# Side-chain changes in a nanobody directed at a gamma-glutamylcyclotransferase AIG2-like protein

The starting design was a nanobody (VHH) of 115 residues, modeled against a gamma-glutamylcyclotransferase AIG2-like domain-containing protein from Pseudonocardiaceae. Every structure and outcome here reflects a computational prediction of the interface, not a laboratory measurement.

Target sequence: MERLPVFVYGTLRSGQRNHGLIADRVAESYPAMADDLALFGDRIPFAVERAGQRIVGELMILADRHYEEALADLDRLEKYHPDRPEDSLYVRTKRSVSYLAANESWADVPAWLYLSGPAARGRYDENVPILGGDWVAVQAN

Starting nanobody: QVQLQESGGGLVQPGGSLRLSCAASGSSVSKMLIGWYRQPPGKQREWVATIVSKRNLQYADSVKGRFAISRDNAKNTVYLQMNDLKPEDTAVYYCNAYSRRGTSWGQGTQVTVSS

A model of the two together, with the target as the first chain:
Amino acid sequence: MERLPVFVYGTLRSGQRNHGLIADRVAESYPAMADDLALFGDRIPFAVERAGQRIVGELMILADRHYEEALADLDRLEKYHPDRPEDSLYVRTKRSVSYLAANESWADVPAWLYLSGPAARGRYDENVPILGGDWVAVQAN
Amino acid sequence: QVQLQESGGGLVQPGGSLRLSCAASGSSVSKMLIGWYRQPPGKQREWVATIVSKRNLQYADSVKGRFAISRDNAKNTVYLQMNDLKPEDTAVYYCNAYSRRGTSWGQGTQVTVSS
């Protein structure tokens, strides 16, 4: 399996309530964006395909020696069930994302990203996107 | 740790202009994703504009064509030029910086658009 970094946009981001699940297994992280997606939801966000939109997130490079275990823990948290797609709250998808590299330029890389899955139906209002695409920035302090 | 200080707010009549400044310390603004948000009275904070790079500037529909975001790396400062101001632009304006050191907010600057 290709060992891709993981793009997160919600509760797994640094400083958010689920980051602790993988924090000690993240080797590097960067501000990042993913094109042609919009965010919906309130308490937890859902990324949905929307041409011309974009979302803000964090690119996490997982430590090699823990990669498979960390990815499995993420799949479990996100309720991704590849053998039972109708039960999946999120679907892990390979996607090109942009990140702000240490040299101050934006670079593109393939990454894992969790999109809204079939079991998320009814969990958010598709008429009310998170404007600006940054869930962390619009949460209450 | 990144620290941000907004300035430039004030009272202005409809149709007027203001320029907000967000001065950063602790890291270069070129290493950050910086945006402006605003909180109107009694409402939740809402996104206004983001500067991704010199050639990638993004705006909420409600301000597009009236507001311009820019960055001065030498002064380590991001600006929001606000033109053709309207009463609905009344809010506390915050800058937000997202960097490898995390998310930082300024303390805010009040903008009031009133006759």

Residues are numbered sequentially along each chain, not by an antibody scheme. The nanobody's three variable loops lay against the target's β-strands. In CDR1, Ser30 and Lys31 met target Glu104, while Leu33 rested on target Val56 and Trp106. In CDR2, Val52 touched target Met33 and Trp106, and Gln58 hydrogen-bonded to target Arg54. In CDR3, Tyr98 and Arg100 covered target Ser29 to Pro31, with Tyr98 also reaching target Arg13, Val56 and Gly57. Framework residues Tyr37, Arg45, Trp47 and Trp105 lined the target's C-terminal segment, from Leu131 to Val138.

Each variant was made from, and compared with, the parent sequence, meaning the best design up to that point.

## The loops over target Pro31 and Trp106

The first variant combined Ser30Glu and Leu33Phe. Ser30 had hydrogen-bonded to target Glu104, and Leu33 had lain against target Val56 and Trp106. With these changes, the nanobody was predicted to bind much more loosely. Phe33 kept the leucine's partners and added target Pro31 and Ala32, but Glu30 put a negative charge beside target Glu104. Repulsion was a plausible cause, although the two changes were not tested separately.

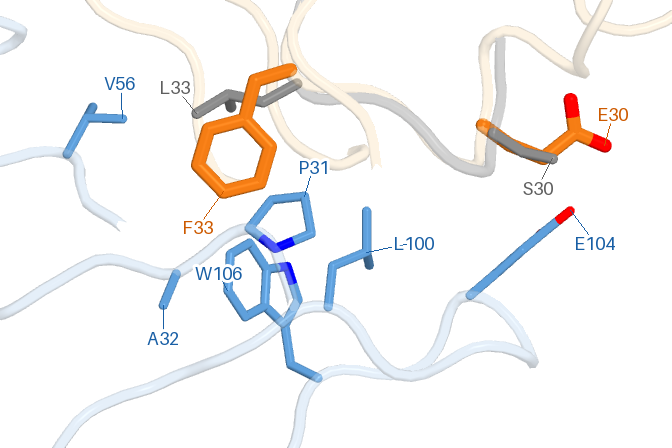
Ser30Glu and Leu33Phe near target Pro31, Val56, Glu104 and Trp106, with old side chains in gray, new ones in orange and target residues in blue. In every panel, a dashed line is a polar contact in that particular model; the description keeps to bonds found in a majority of the models.

Ser99Thr added a methyl group to a CDR3 residue that only grazed target Pro31. Modeling suggested that the nanobody lost a great deal of affinity. Thr99 made the same marginal contact, but binder Tyr37, Arg45 and Gln58 lost interactions with target Val138, Ala137 and Arg54, respectively. The local contacts did not explain this; the branched side chain may have altered the shape of the loop.

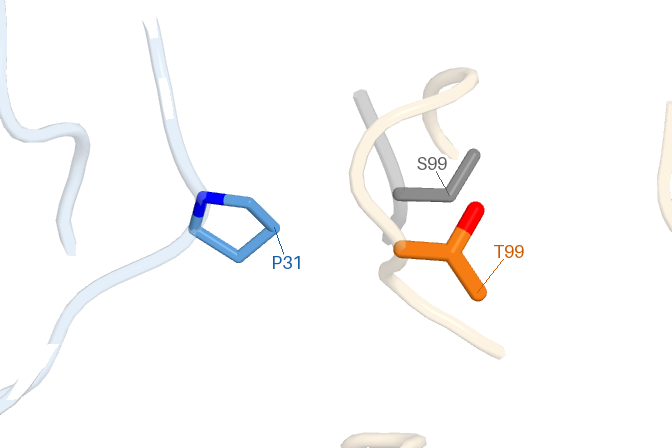
Ser99Thr beside target Pro31.

The next variant paired Leu33Ile with Val52Gly. Leu33 had touched target Val56 and Trp106, while Val52 had rested on target Met33 and Trp106 and formed a backbone hydrogen bond to the latter. The model indicated a stronger interface, and this variant became the parent sequence. Ile33 lay against target Pro31, Met33 and Trp106, whereas Gly52 hardly met the target. Binder Ser53 gained contact with target Trp106, and Arg100 with target Pro31, although Tyr37 left target Val138 and Gln58 lost its hydrogen bond. Removing the valine may have let neighboring residues settle closer, but neither change could be credited alone.

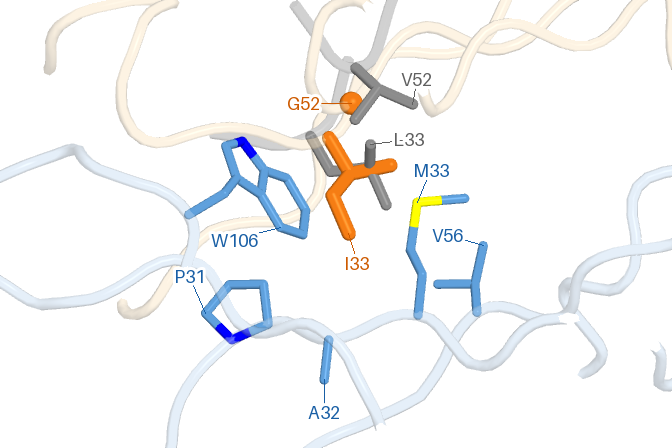
Leu33Ile and Val52Gly among target Pro31, Met33, Val56 and Trp106.

Ile33Thr placed a smaller, polar residue where isoleucine had covered target Pro31, Met33 and Trp106. This variant was predicted to be a far weaker binder than the parent sequence, and no reliable binding arrangement emerged. Threonine is branched like isoleucine, so the patch probably needed nonpolar bulk as well as shape.

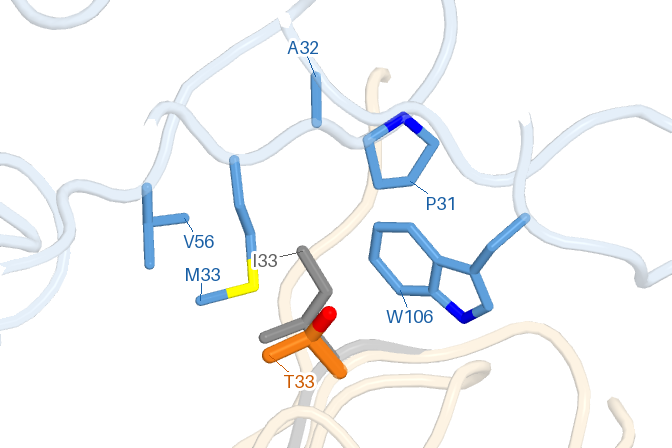
Ile33Thr near target Pro31, Met33 and Trp106, with the variant superimposed on the earlier design's pose.

## CDR2 and the surface around target Arg54

Asn56Asp introduced a negative charge at a CDR2 position that had touched target Met33. The variant was predicted to bind about as tightly as the parent sequence and was not kept. Asp56 lay against target Arg54 and formed a salt bridge with it. Surface ion pairs often contribute little, because both charges must give up favorable interactions with water.

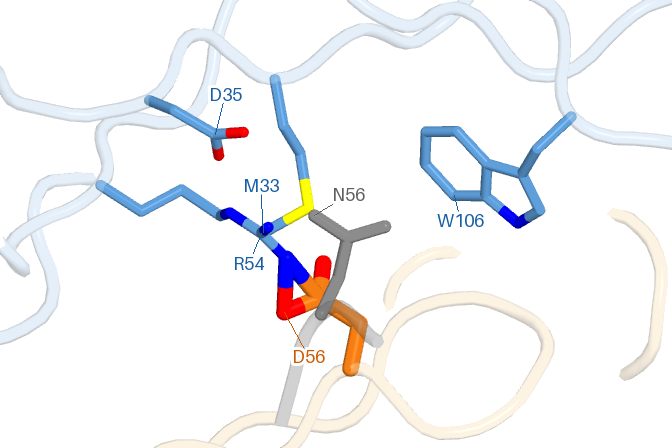
Asn56Asp near target Met33, Asp35, Arg54 and Trp106.

Leu57Asp changed the adjacent residue, which had only brushed target Arg54. Modeling suggested that the nanobody retained its affinity, and the parent sequence stood. Aspartate found no steady partner, while binder Ser30 added packing against target Glu104. Position 57 probably faced mostly solvent.

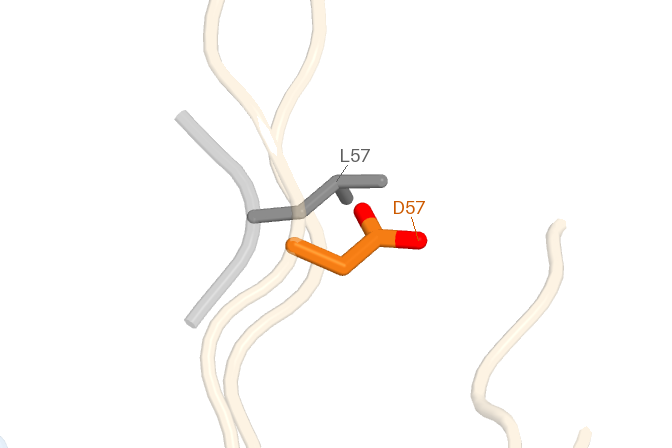
Leu57Asp, with no target residue close enough to be drawn.

Ser53Ile enlarged a residue that had rested on target Trp106. According to the model, this weakened the interface. Ile53 touched both target Met33 and Trp106, and binder Lys54 also reached the tryptophan. However, Ser30 lost its hydrogen bond to target Glu104, and Arg100 left target Pro31. The added bulk may have improved local packing while displacing the other loops.

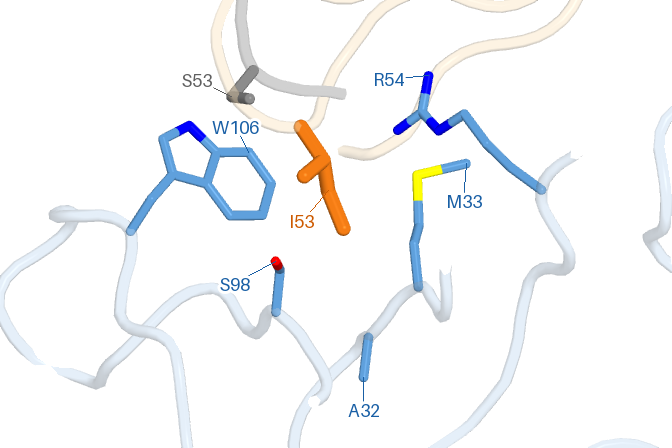
Ser53Ile near target Ala32, Met33, Arg54 and Trp106.

Arg55Gly removed a side chain that had formed a salt bridge with target Asp108. The variant was computed to be a much weaker binder than the parent sequence. Gly55 had no lasting contact with the target, and binder Arg100 lost its hydrogen bond to the backbone of target Ser29, although Tyr37 regained target Val138. Both the missing charge and glycine's greater flexibility could have contributed.

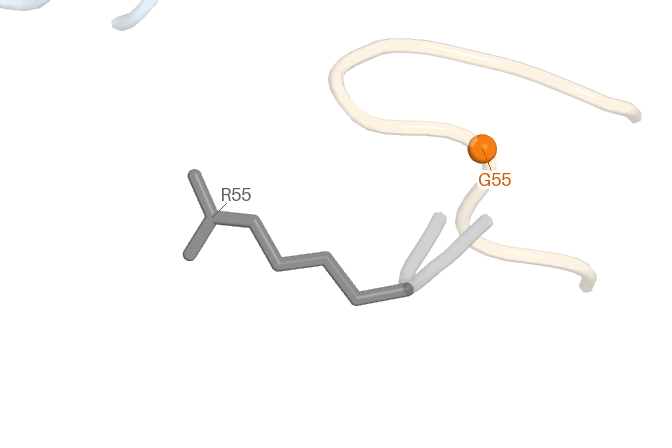
Arg55Gly, with the old binder superimposed on the new pose and no target residue close enough to be drawn.

## CDR3 and the neighboring loops

Tyr98Phe removed the hydroxyl from a ring that lay against target Arg13, Pro31 and Val56 in the parent sequence. Predicted binding was essentially unchanged, and the change was set aside. Phe98 kept those partners and also touched target Gly57 and Glu58, suggesting that the hydroxyl was dispensable.

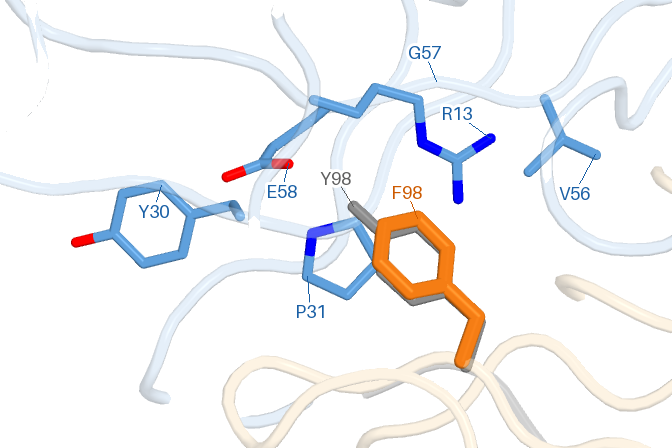
Tyr98Phe among target Arg13, Pro31, Val56, Gly57 and Glu58.

Met32Trp and Ser99Val were introduced together. Met32 had skimmed target Leu100, and Ser99 had skimmed target Pro31. Modeling suggested a large loss of affinity. Trp32 made only glancing contact with target Leu100 and Trp106, and Val99 had no steady partner. Binder Ile33 gained target Ala32 and Val56, and Tyr98 hydrogen-bonded to target Glu58, but Arg100 stopped packing on target Tyr30 and Pro31. The result echoed Ser99Thr, another branched replacement, although the tryptophan could also have been responsible.

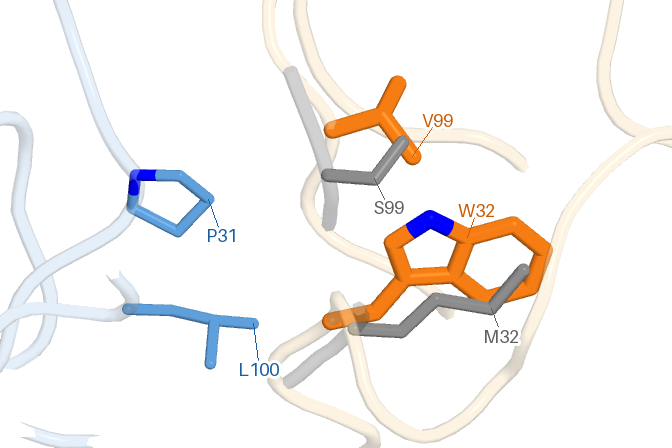
Met32Trp and Ser99Val near target Pro31 and Leu100.

Asn96Asp placed a charge at the base of CDR3, where asparagine had made slight contact with target Asp134. The model indicated a greatly weakened interface. Asp96 formed a salt bridge with target Arg54, and the nanobody shifted its pose. Framework residues found new partners in target Gly52, Leu131 and Gly132, while binder Ser30, Ile33 and Tyr37 lost interactions with target Glu104, Pro31 and Ala137, respectively. Repulsion from target Asp134 and attraction to target Arg54 may have drawn the nanobody out of position.

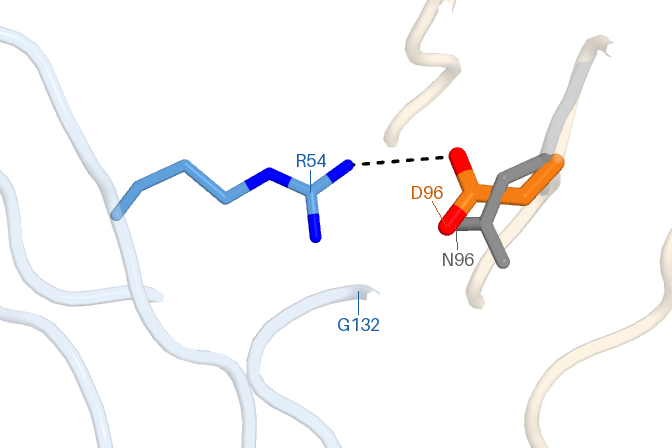
Asn96Asp near target Arg54 and Gly132, with the old binder superimposed on the new pose.

Asn56Ser shortened the CDR2 residue that had touched target Met33. The variant was no different from the parent sequence in predicted binding and was not carried forward. Ser56 lay against target Arg54, and binder Ile33 gained contact with target Val56. Together with Asn56Asp, this suggested that several small polar residues suited the position.

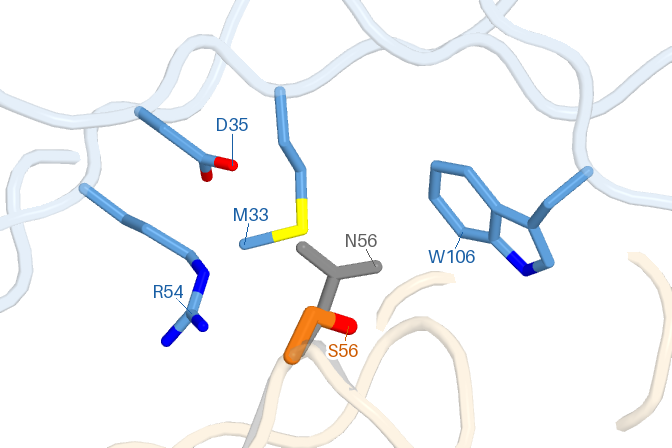
Asn56Ser near target Met33, Asp35, Arg54 and Trp106.

Gly52Ser was combined with Ser99Asp. Gly52 had lightly touched target Met33 and Trp106, as Ser99 had target Pro31. With both changes, the nanobody was expected to bind more loosely. Ser52 rested on target Met33 and Trp106 and restored the backbone hydrogen bond once made by valine, while Asp99 remained marginal. Binder Ser53 lost target Trp106 and Arg100 lost target Pro31, the contacts gained alongside Val52Gly. A side chain at position 52 may have held the loops away, but the aspartate's effect could not be separated.

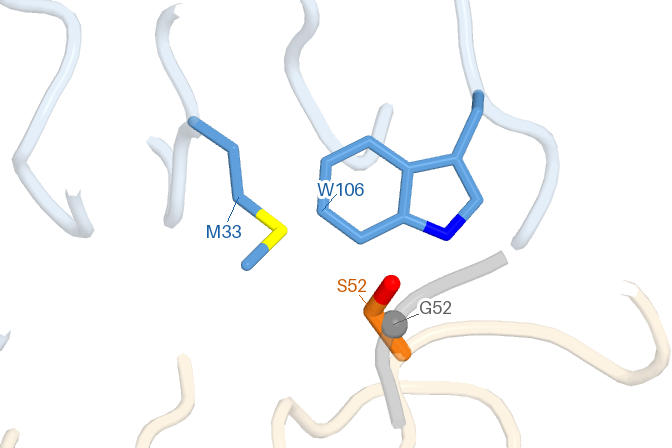
Gly52Ser beside target Met33 and Trp106.

## CDR1 and CDR3 around target Glu104, Val136 and Pro31

Thr103Val replaced a hydroxyl with a methyl group in a CDR3 residue that had grazed target Val136. Modeling suggested that affinity was retained, and the parent sequence was kept. Val103 only brushed target Arg13 and Val136, so it was probably too exposed for its greater hydrophobicity to matter.

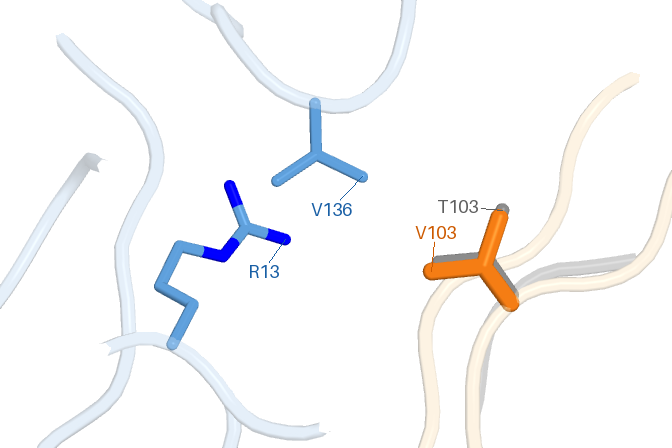
Thr103Val near target Arg13 and Val136.

Ser28Ile altered a CDR1 residue in slight contact with target Glu104. The model predicted a weaker interface. Ile28 came no more firmly into contact, and binder Ser30 lost its hydrogen bond to that glutamate. The larger, nonpolar side chain may have disturbed the loop that presented Ser30.

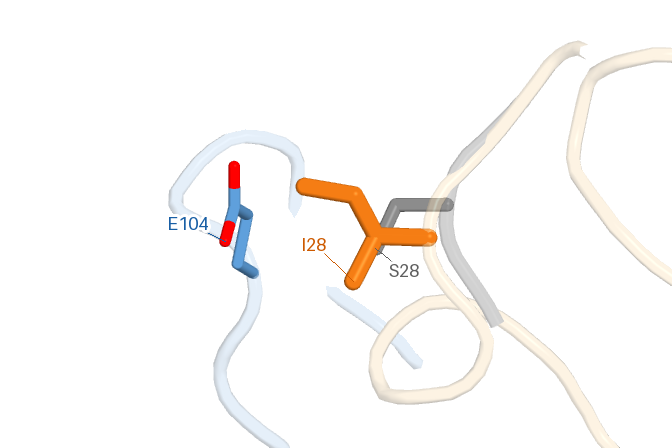
Ser28Ile near target Glu104.

Tyr98Leu exchanged the ring lying on target Arg13, Pro31 and Val56 for a smaller aliphatic group. This variant was predicted to be a stronger binder and became the parent sequence. Leu98 rested on target Pro31 and Glu58. Binder Ile33 gained target Ala32 and framework Gln44 reached target Asn141, while Arg100 left target Pro31. Since phenylalanine had made no difference, the benefit probably came from leucine's size and shape rather than from losing the hydroxyl.

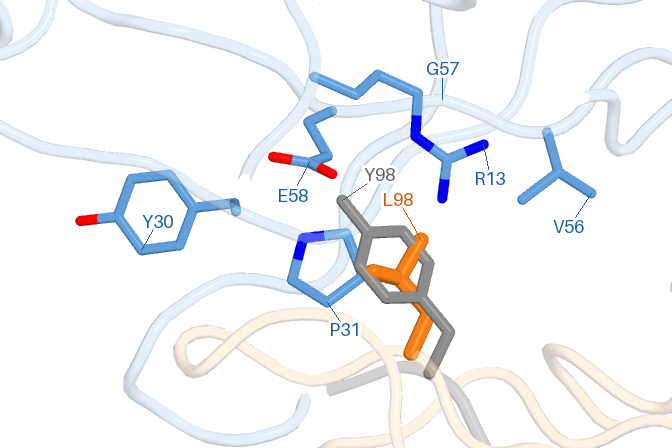
Tyr98Leu among target Arg13, Pro31, Val56, Gly57 and Glu58.

Ser30Asn lengthened the residue that hydrogen-bonded to target Glu104 and lay against it. The variant was predicted to bind much like the parent sequence and was not adopted. Asn30 preserved both interactions. Its neutral amide could donate a hydrogen bond to the carboxylate, which the charged glutamate tried earlier could not.

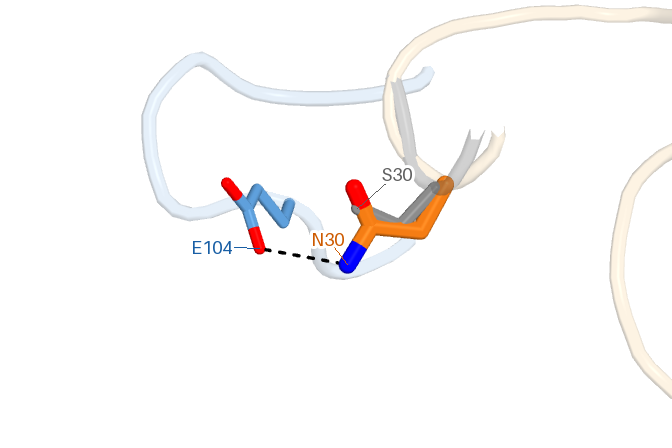
Ser30Asn beside target Glu104.

## What the target wants from a binder

The best design carried Leu33Ile, Val52Gly and Tyr98Leu. It was predicted to bind far better than the starting nanobody, with a confidently modeled interface.

Final sequence: QVQLQESGGGLVQPGGSLRLSCAASGSSVSKMIIGWYRQPPGKQREWVATIGSKRNLQYADSVKGRFAISRDNAKNTVYLQMNDLKPEDTAVYYCNALSRRGTSWGQGTQVTVSS

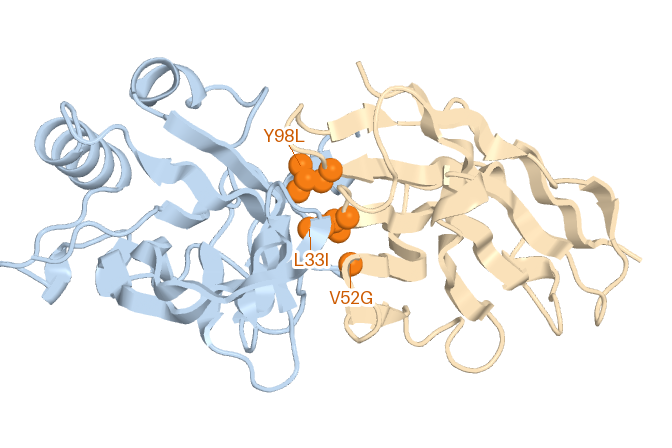
The final complex, with the target in pale blue, the binder in pale orange and the side chains that differ from the start as orange spheres.

The predictions favored compact aliphatic side chains at the center of the interface. Binder Ile33 covered target Pro31, Ala32, Met33 and Trp106, and Leu98 was preferred to an aromatic ring beside target Pro31 and Glu58. Small residues suited the approach to target Trp106: glycine at binder position 52, tested together with Ile33, and serine at 53.

Around this center, the predictions favored a neutral hydrogen-bond donor, serine or asparagine, at binder position 30 facing target Glu104. They also favored keeping Arg55, Asn96 and the serines at 28 and 99. Binder Arg100 held target Ser29 and Tyr30, Gln58 lay on target Arg54, and the framework lined the target's C-terminal segment, although none of these binder residues was varied. Positions 56, 57 and 103 tolerated the changes tried.

The changes to avoid, on these predictions, were polar threonine at binder position 33, bulk at 28 or 53, branching at 99, and acidic residues at 96 and probably 30. New salt bridges to target Arg54 brought no predicted benefit, and added local contacts were a poor guide when interactions elsewhere were lost.